# Nanobody variants against the probable cyclase otaY

The target is the probable cyclase otaY from Aspergillus carbonarius.

Target sequence: MTTPTPTTLKHHATTILTTLVNDRQTAAIEHLLHPTITLKHNDLPAMSKSELIAFWPEVLAQSPHFRVQIRDVIAEGNKVWVYSRVEGRLGEGVMDDFHMMVFDEEGLVVRSTGVQRVVEGEM

Starting nanobody (VHH), numbered sequentially rather than by an antibody scheme: EVQLVESGGGLVQPGRSLTLSCAASGSISSLDFMGWYRQAPGKQRELVAAISRFKIDYADSVKGRFTISRDNAKNSIYLQMNSLRPEDTALYYCARLQDFFGQPDYWGQGTQVTVSS

The predicted pose of the binder on its target:
Amino acid sequence: MTTPTPTTLKHHATTILTTLVNDRQTAAIEHLLHPTITLKHNDLPAMSKSELIAFWPEVLAQSPHFRVQIRDVIAEGNKVWVYSRVEGRLGEGVMDDFHMMVFDEEGLVVRSTGVQRVVEGEM
Amino acid sequence: EVQLVESGGGLVQPGRSLTLSCAASGSISSLDFMGWYRQAPGKQRELVAAISRFKIDYADSVKGRFTISRDNAKNSIYLQMNSLRPEDTALYYCARLQDFFGQPDYWGQGTQVTVSS
Repeated sequence: MTTPTPTTLKHHATTILTTLVNDRQTAAIEHLLHPTITLKHNDLPAMSKSELIAFWPEVLAQSPHFRVQIRDVIAEGNKVWVYSRVEGRLGEGVMDDFHMMVFDEEGLVVRSTGVQRVVEGEM
Repeated sequence: EVQLVESGGGLVQPGRSLTLSCAASGSISSLDFMGWYRQAPGKQRELVAAISRFKIDYADSVKGRFTISRDNAKNSIYLQMNSLRPEDTALYYCARLQDFFGQPDYWGQGTQVTVSS
């Protein structure tokens, strides 16, 4: 078994985000999420893998124009930091979104922490 | 737009129970979390309990003693607080958290809970 490179971990992280948001699905990236993954976002309670999969269709239904654009990605060891620009969330303006993902030795995400804030309102 | 009104606070002796209520007006999505926060004097506001359609979570300091619940028909959430301790003394706030991208964006005015002899 080959230990994932930083380049591979960067690709896993960005693929997770673009698949969830731009491709509007979970199926293609479920195998990249460790069964015990915890997903923490802002002040919300940590979510499990099964909760993410259950919630995501409803998030997408409420946000038909939801899009993410990857701006920068940095990897150090088993951690990846992704800066992205987000738009189309429930009438919010453009947002900056930051995620830090921690990977295990097989390249699965075991922890994801995200924060976001509104950059500006839409016209 | 959402308005949140808390009630049920008061002065109680240690070991007693209290139930807080939060009535919401306006539209609350099934994806939204509703939560109870508390703030003791000189401390930062902290999450005590949160509830959504799929999940209930508690701060470690209250697990086993506090129970959050929701009544969708009344558009309300509740916090049952058992075995109260002096360290539970705080101003308790009800909050709406937008789905898992949001932060608390609507707050009630708070209801005081004081636990002392």

All structures here are predicted, and the binding outcomes are computed from them rather than measured.

## 1. L31Y

Predicted binding after L31Y is weaker. The mutation puts a larger, aromatic side chain in CDR1, but neither design is placed reliably on the target, so contacts cannot explain the loss. The starting design remains the parent.

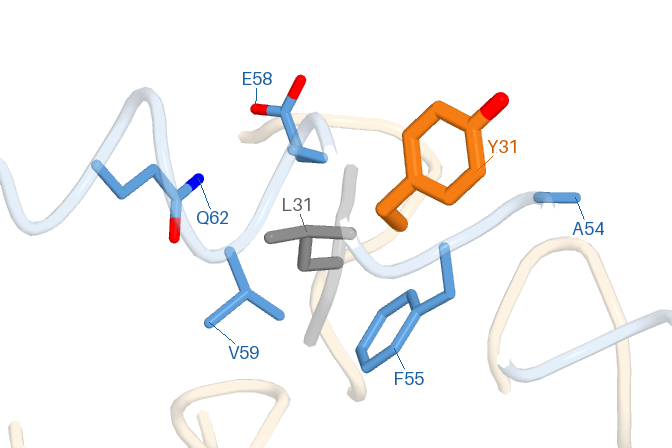
L31Y with target Phe55, Glu58 and Gln62, showing the old side chain in gray, the new one in orange and target residues in blue. In every panel, a dashed line is a polar contact in that particular model; only those that persist from model to model count as bonds in the text.

## 2. F100P

In models of the complex, the F100P variant binds about as favorably as the parent. Proline removes an aromatic ring from CDR3 and restricts its backbone, but with no dependable binding mode for either design, this says little about the ring's value. Phe100 stays.

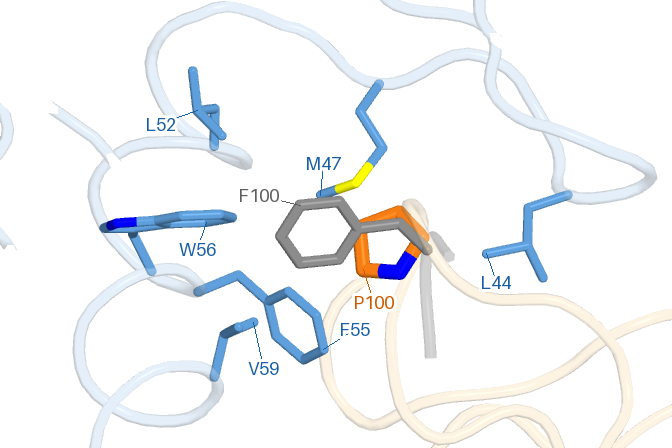
F100P with target Met47, Leu52, Trp56 and Val59.

## 3. D99E

In the D99E variant, the computed interaction with the target is essentially unchanged. Glutamate lengthens this CDR3 side chain while keeping its negative charge. The binder's placement remains uncertain, and the mutation is not kept.

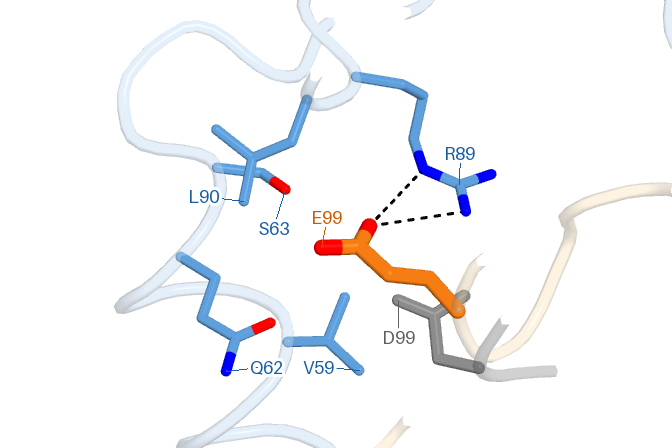
D99E with target Val59, Gln62 and Arg89.

## 4. F100P+F101G

F100P+F101G is expected to make the binder neither tighter nor looser than the parent. Adjacent CDR3 rings give way to a rigid proline and a flexible glycine. Neither complex is defined well enough to assign contacts, and the parent stands.

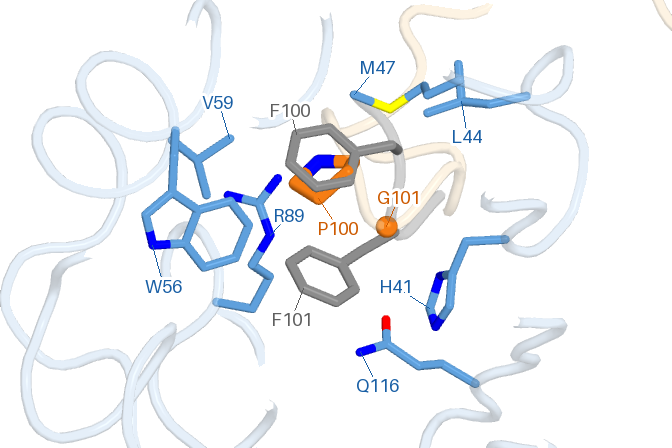
F100P+F101G with target His41, Trp56, Arg89 and Gln116.

## 5. F100Y

The F100Y variant's predicted affinity is about the same as the parent's. Adding a hydroxyl to the ring leaves the binding mode unresolved, and the binder keeps Phe100.

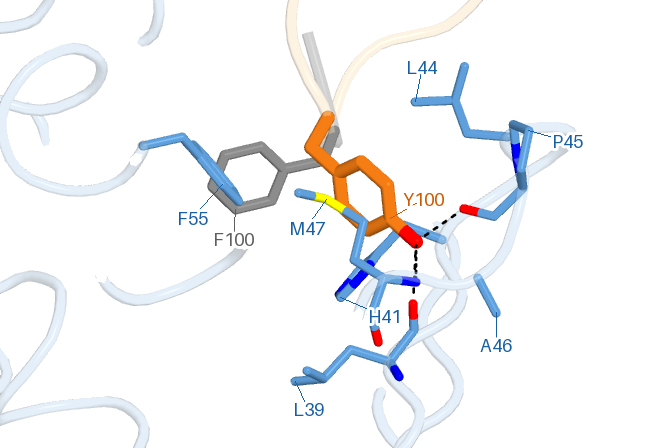
F100Y with target His41, Leu44, Met47 and Phe55.

## 6. D99V

D99V is predicted to render the binder far more potent at binding the target. The complex now adopts a defined arrangement, with the backbone of binder Val99 hydrogen-bonded to target Arg89. Since that bond does not require a valine side chain, the gain plausibly comes from replacing a carboxylate, which is costly to bury, with a nonpolar group. This also fits the lack of benefit from glutamate. The variant becomes the parent.

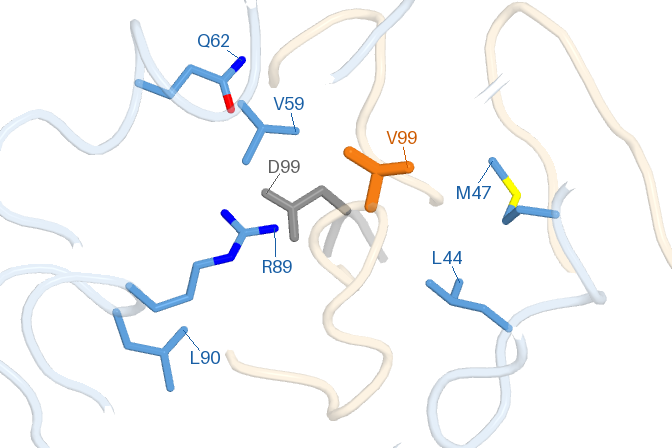
D99V with target Leu44, Met47, Val59 and Arg89.

## 7. V99I

Modelled binding after V99I is stronger. Binder Ile99 keeps the backbone hydrogen bond to target Arg89 and also reaches target Phe55. The extra carbon probably fills nonpolar space that valine leaves open. Ile99 is carried forward.

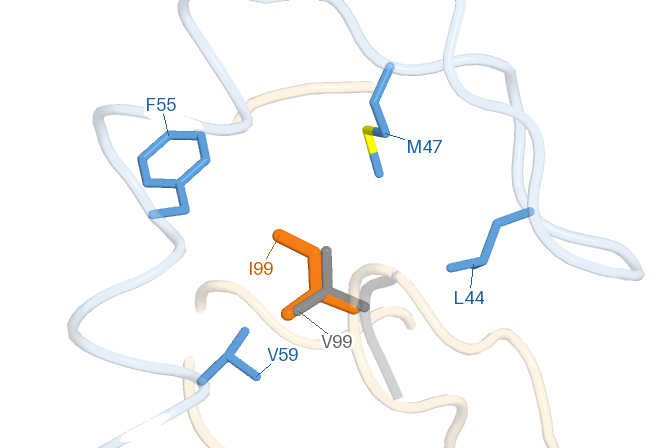
V99I with target Leu44, Met47, Phe55 and Val59.

## 8. F101W

In the modelled complex, the F101W variant binds less favorably than the parent. Binder Phe101 lies against target Arg89, Met95 and Gln116, with a backbone hydrogen bond to Asn42. Tryptophan keeps these and adds target Phe66 and Val86.

However, binder Gln98 trades its hydrogen bond to target Arg89 for simple packing, and binder Asp105 approaches the similarly charged target Glu92. The bulkier ring may disturb the loop at a cost that outweighs its added contacts. Phe101 stays.

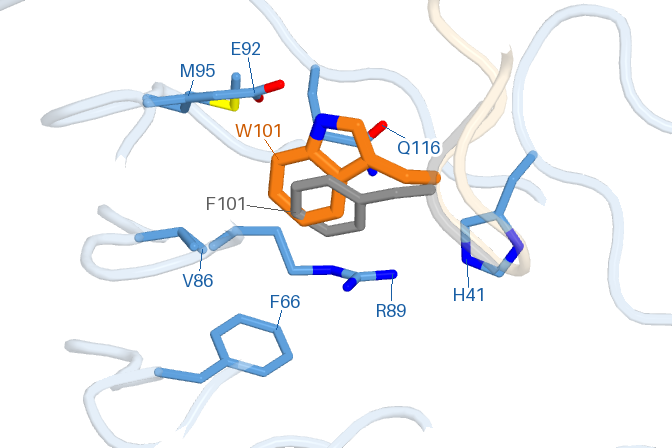
F101W with target Phe66, Val86, Arg89 and Met95.

## 9. F100P

F100P is expected to make the binder much looser than the parent, which now carries Ile99. Binder Phe100 nestles among target His41, Met47, Leu52, Trp56 and Val59, whereas the proline variant has no reliable placement and is dropped. Lost hydrophobic packing and a constrained backbone could both contribute. The same mutation was probably neutral earlier because there was no settled interface to lose.

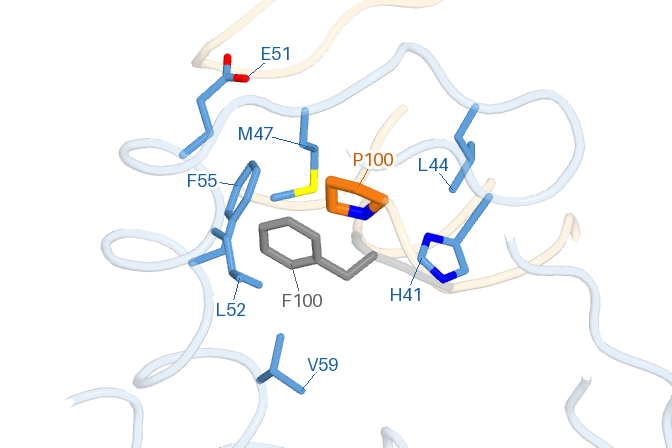
F100P with target His41, Met47, Leu52 and Val59.

## 10. F33I

The F33I variant's computed affinity is far lower than the parent's. Phe33 in CDR1 rests on target Leu44, Pro45 and Met47, and with isoleucine the binding mode becomes uncertain. Hydrophobicity alone appears insufficient: a flat ring may cover this target loop better than a branched chain. Phe33 is retained.

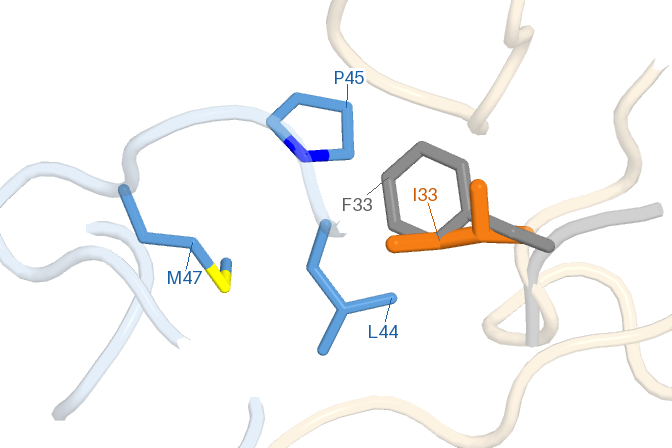
F33I with target Leu44, Pro45 and Met47.

## 11. L31Y

In the L31Y variant of the current parent, the predicted interaction is preserved. Tyrosine, like leucine, contacts target Phe55 and Glu58. Other contacts shift: for example, binder Asp32 replaces Ser29 in hydrogen bonding to target Gln62, and binder Tyr37 stops packing against target Asp43. Tyrosine offers no advantage in either background, and Leu31 stays.

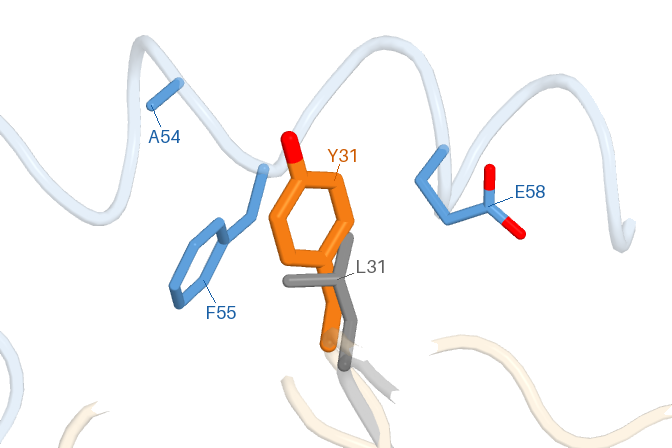
L31Y with target Ala54, Phe55 and Glu58.

## 12. F101L

F101L leaves the binder's predicted binding potency about where it was. Leucine keeps the backbone hydrogen bond to target Asn42 and the contacts with Arg89, Met95 and Gln116, and adds Leu90. An aliphatic side chain seems adequate in this parent, but the mutation is not adopted.

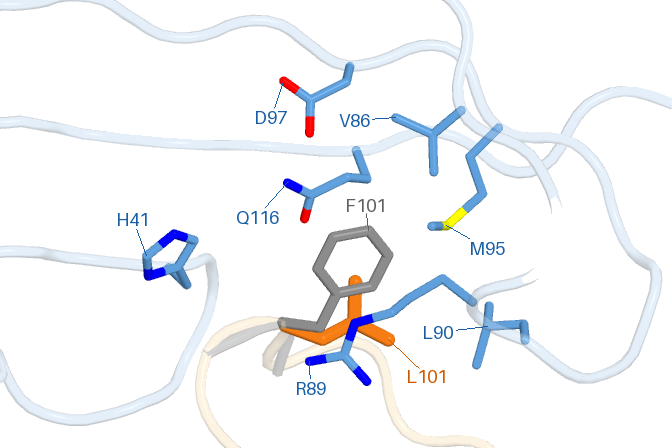
F101L with target Arg89, Leu90, Met95 and Gln116.

## 13. D57K+Q98P

Predicted binding after D57K+Q98P is slightly stronger. In CDR2, Lys57 keeps the aspartate's contact with target Pro45 and adds a hydrogen bond to the backbone of target Asp43, although it sits near the positive charge of target Lys40. In CDR3, Pro98 keeps the contact with target Leu90 but gives up the glutamine's hydrogen bond to Arg89.

The new bond or a stiffer CDR3 might account for the small gain, but neither mutation is tested alone. Both are carried forward.

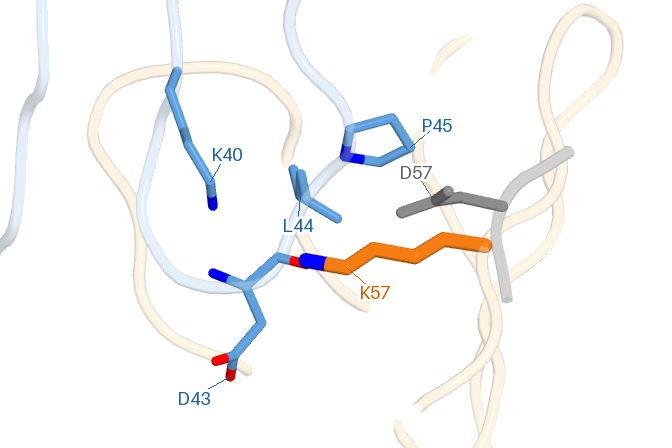
D57K with target Lys40, Asp43, Leu44 and Pro45.

## 14. F101T+D105Y

In models of the complex, the F101T+D105Y variant binds far less favorably than the parent. In the parent, binder Phe101 only grazes target His41, Arg89, Met95 and Gln116, and binder Asp105 only brushes target Leu90, yet the variant loses any defined placement. Such light contacts do not explain so large a drop, nor can it be assigned to either mutation. Both are discarded.

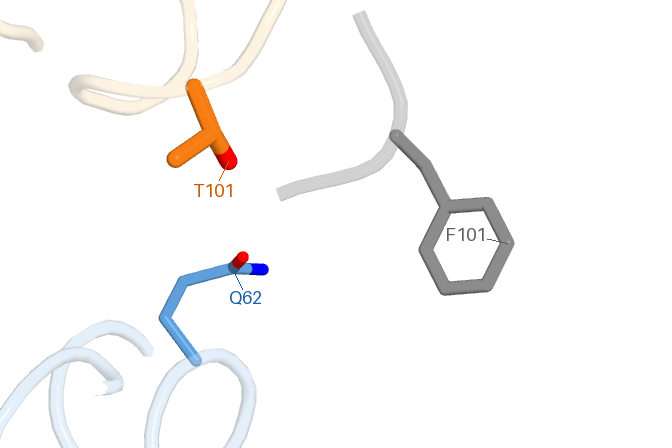
F101T with target Gln62, the old binder superimposed on the new pose.

## 15. F54G

In the F54G variant, the computed interaction is maintained. Phe54 in CDR2 lies against target Met47 and Phe55, while glycine makes no persistent contact. Among other shifts, binder Arg96 gains contact with target Leu90 and binder Tyr37 loses its hydrogen bond to target Asp43. The ring appears dispensable despite touching the target, but removing it brings no gain and the parent stands.

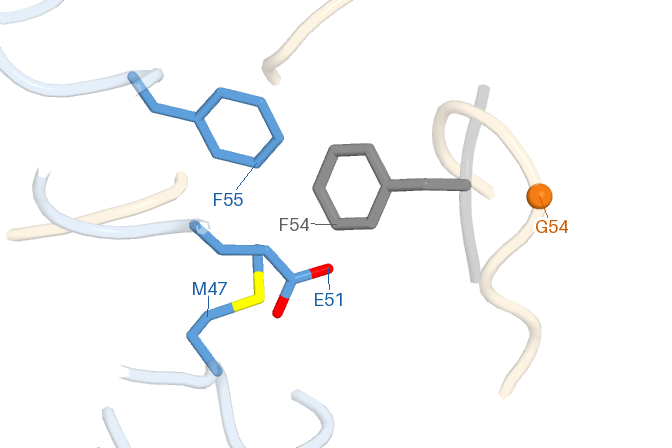
F54G with target Met47, Glu51 and Phe55.

## 16. G102S

G102S is predicted to make the binder much looser than the parent. Gly102 in CDR3 skims target His41 and Asn42, and the serine variant cannot be placed reliably. There may be no room for a side chain, or the loop may need a backbone conformation that favors glycine. Gly102 stays.

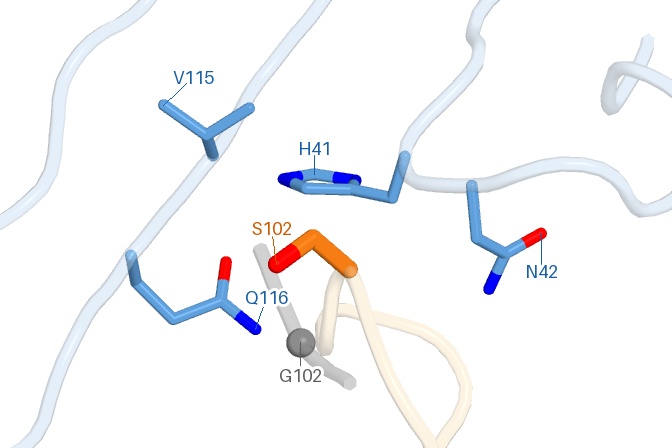
G102S with target His41, Asn42 and Gln116, the old binder superimposed on the new pose.

## 17. I99D

The I99D variant's modelled affinity is far lower than the parent's. Binder Ile99 contacts target Met47 and Phe55 and hydrogen-bonds through its backbone to Arg89, whereas aspartate leaves the complex undefined again. This supports the inference that the site prefers a nonpolar side chain to an acid, despite the nearby arginine. Ile99 is retained.

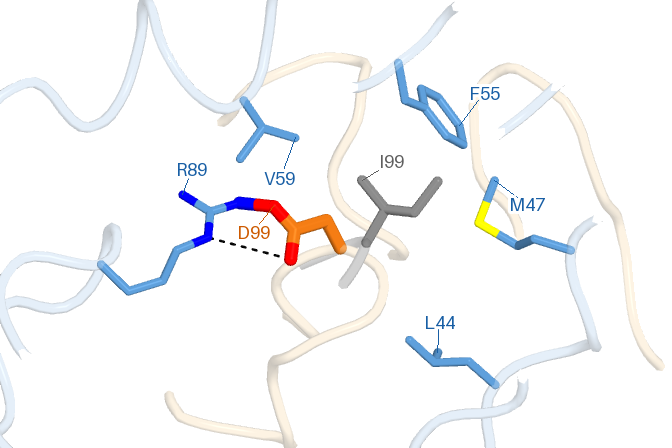
I99D with target Met47, Phe55 and Arg89.

## 18. F100P

F100P is predicted to render this parent far less potent at binding the target. It removes the ring seated against target Met47, Leu52, Trp56 and Val59, and no dependable binding mode remains. The reliance on binder Phe100 evidently persists after D57K+Q98P, and the parent is kept.

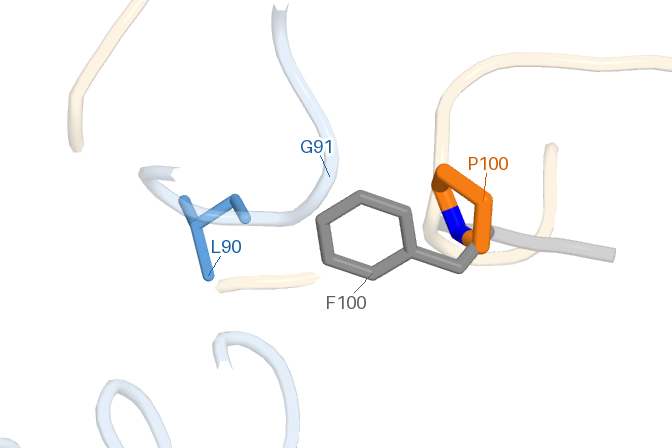
F100P with target Leu90 and Gly91, the old binder superimposed on the new pose.

## 19. F101L

Computed binding after F101L is weaker in this parent. Binder Leu101 makes a backbone hydrogen bond to target Asn42 but lacks the phenylalanine's light contacts with His41, Arg89, Met95 and Gln116. Binder Phe33 and Phe54 also lose target Met47, and gains such as a salt bridge from binder Arg53 to target Glu58 apparently do not compensate. Leucine was tolerated before D57K+Q98P, so that pair may alter how CDR3 sits. Phe101 stays.

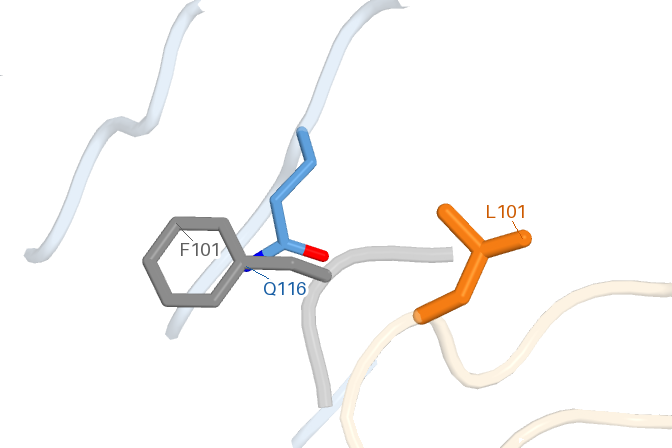
F101L with target Gln116, the old binder superimposed on the new pose.

## The best design and what the target favors

The best design is variant 13, which differs from the start by D57K+Q98P+D99I. It is predicted to bind far better than the start, with moderate confidence in the modelled interface.

Final sequence: EVQLVESGGGLVQPGRSLTLSCAASGSISSLDFMGWYRQAPGKQRELVAAISRFKIKYADSVKGRFTISRDNAKNSIYLQMNSLRPEDTALYYCARLPIFFGQPDYWGQGTQVTVSS

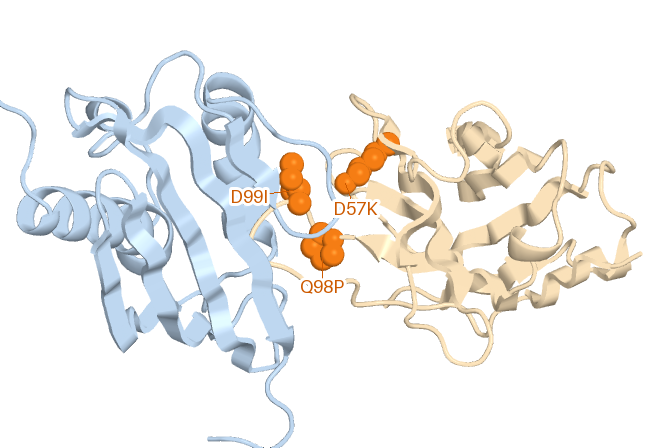
The final complex, with the target in pale blue, the binder in pale orange and side chains that differ from the start as orange spheres.

The predictions favor a binder that covers the hydrophobic surface formed by the target's Leu44 to Met47 loop and the helix bearing Leu52, Phe55, Trp56 and Val59. Binder positions 33, 99 and 100 appear to carry this interface. Position 99 favors a branched nonpolar side chain, isoleucine over valine, with its backbone bonded to target Arg89. Positions 33 and 100 do best with phenylalanine among the residues tried.

Nearby, the models favor keeping binder Gly102 and Phe101, with leucine tolerated at 101 only in some contexts. Lys57 and Pro98 together add a little, while positions 31 and 54 seem more permissive once the interface is established.

The predictions argue against an acid at binder position 99, proline at 100, isoleucine at 33, tryptophan at 101, serine at 102 and the combination F101T+D105Y.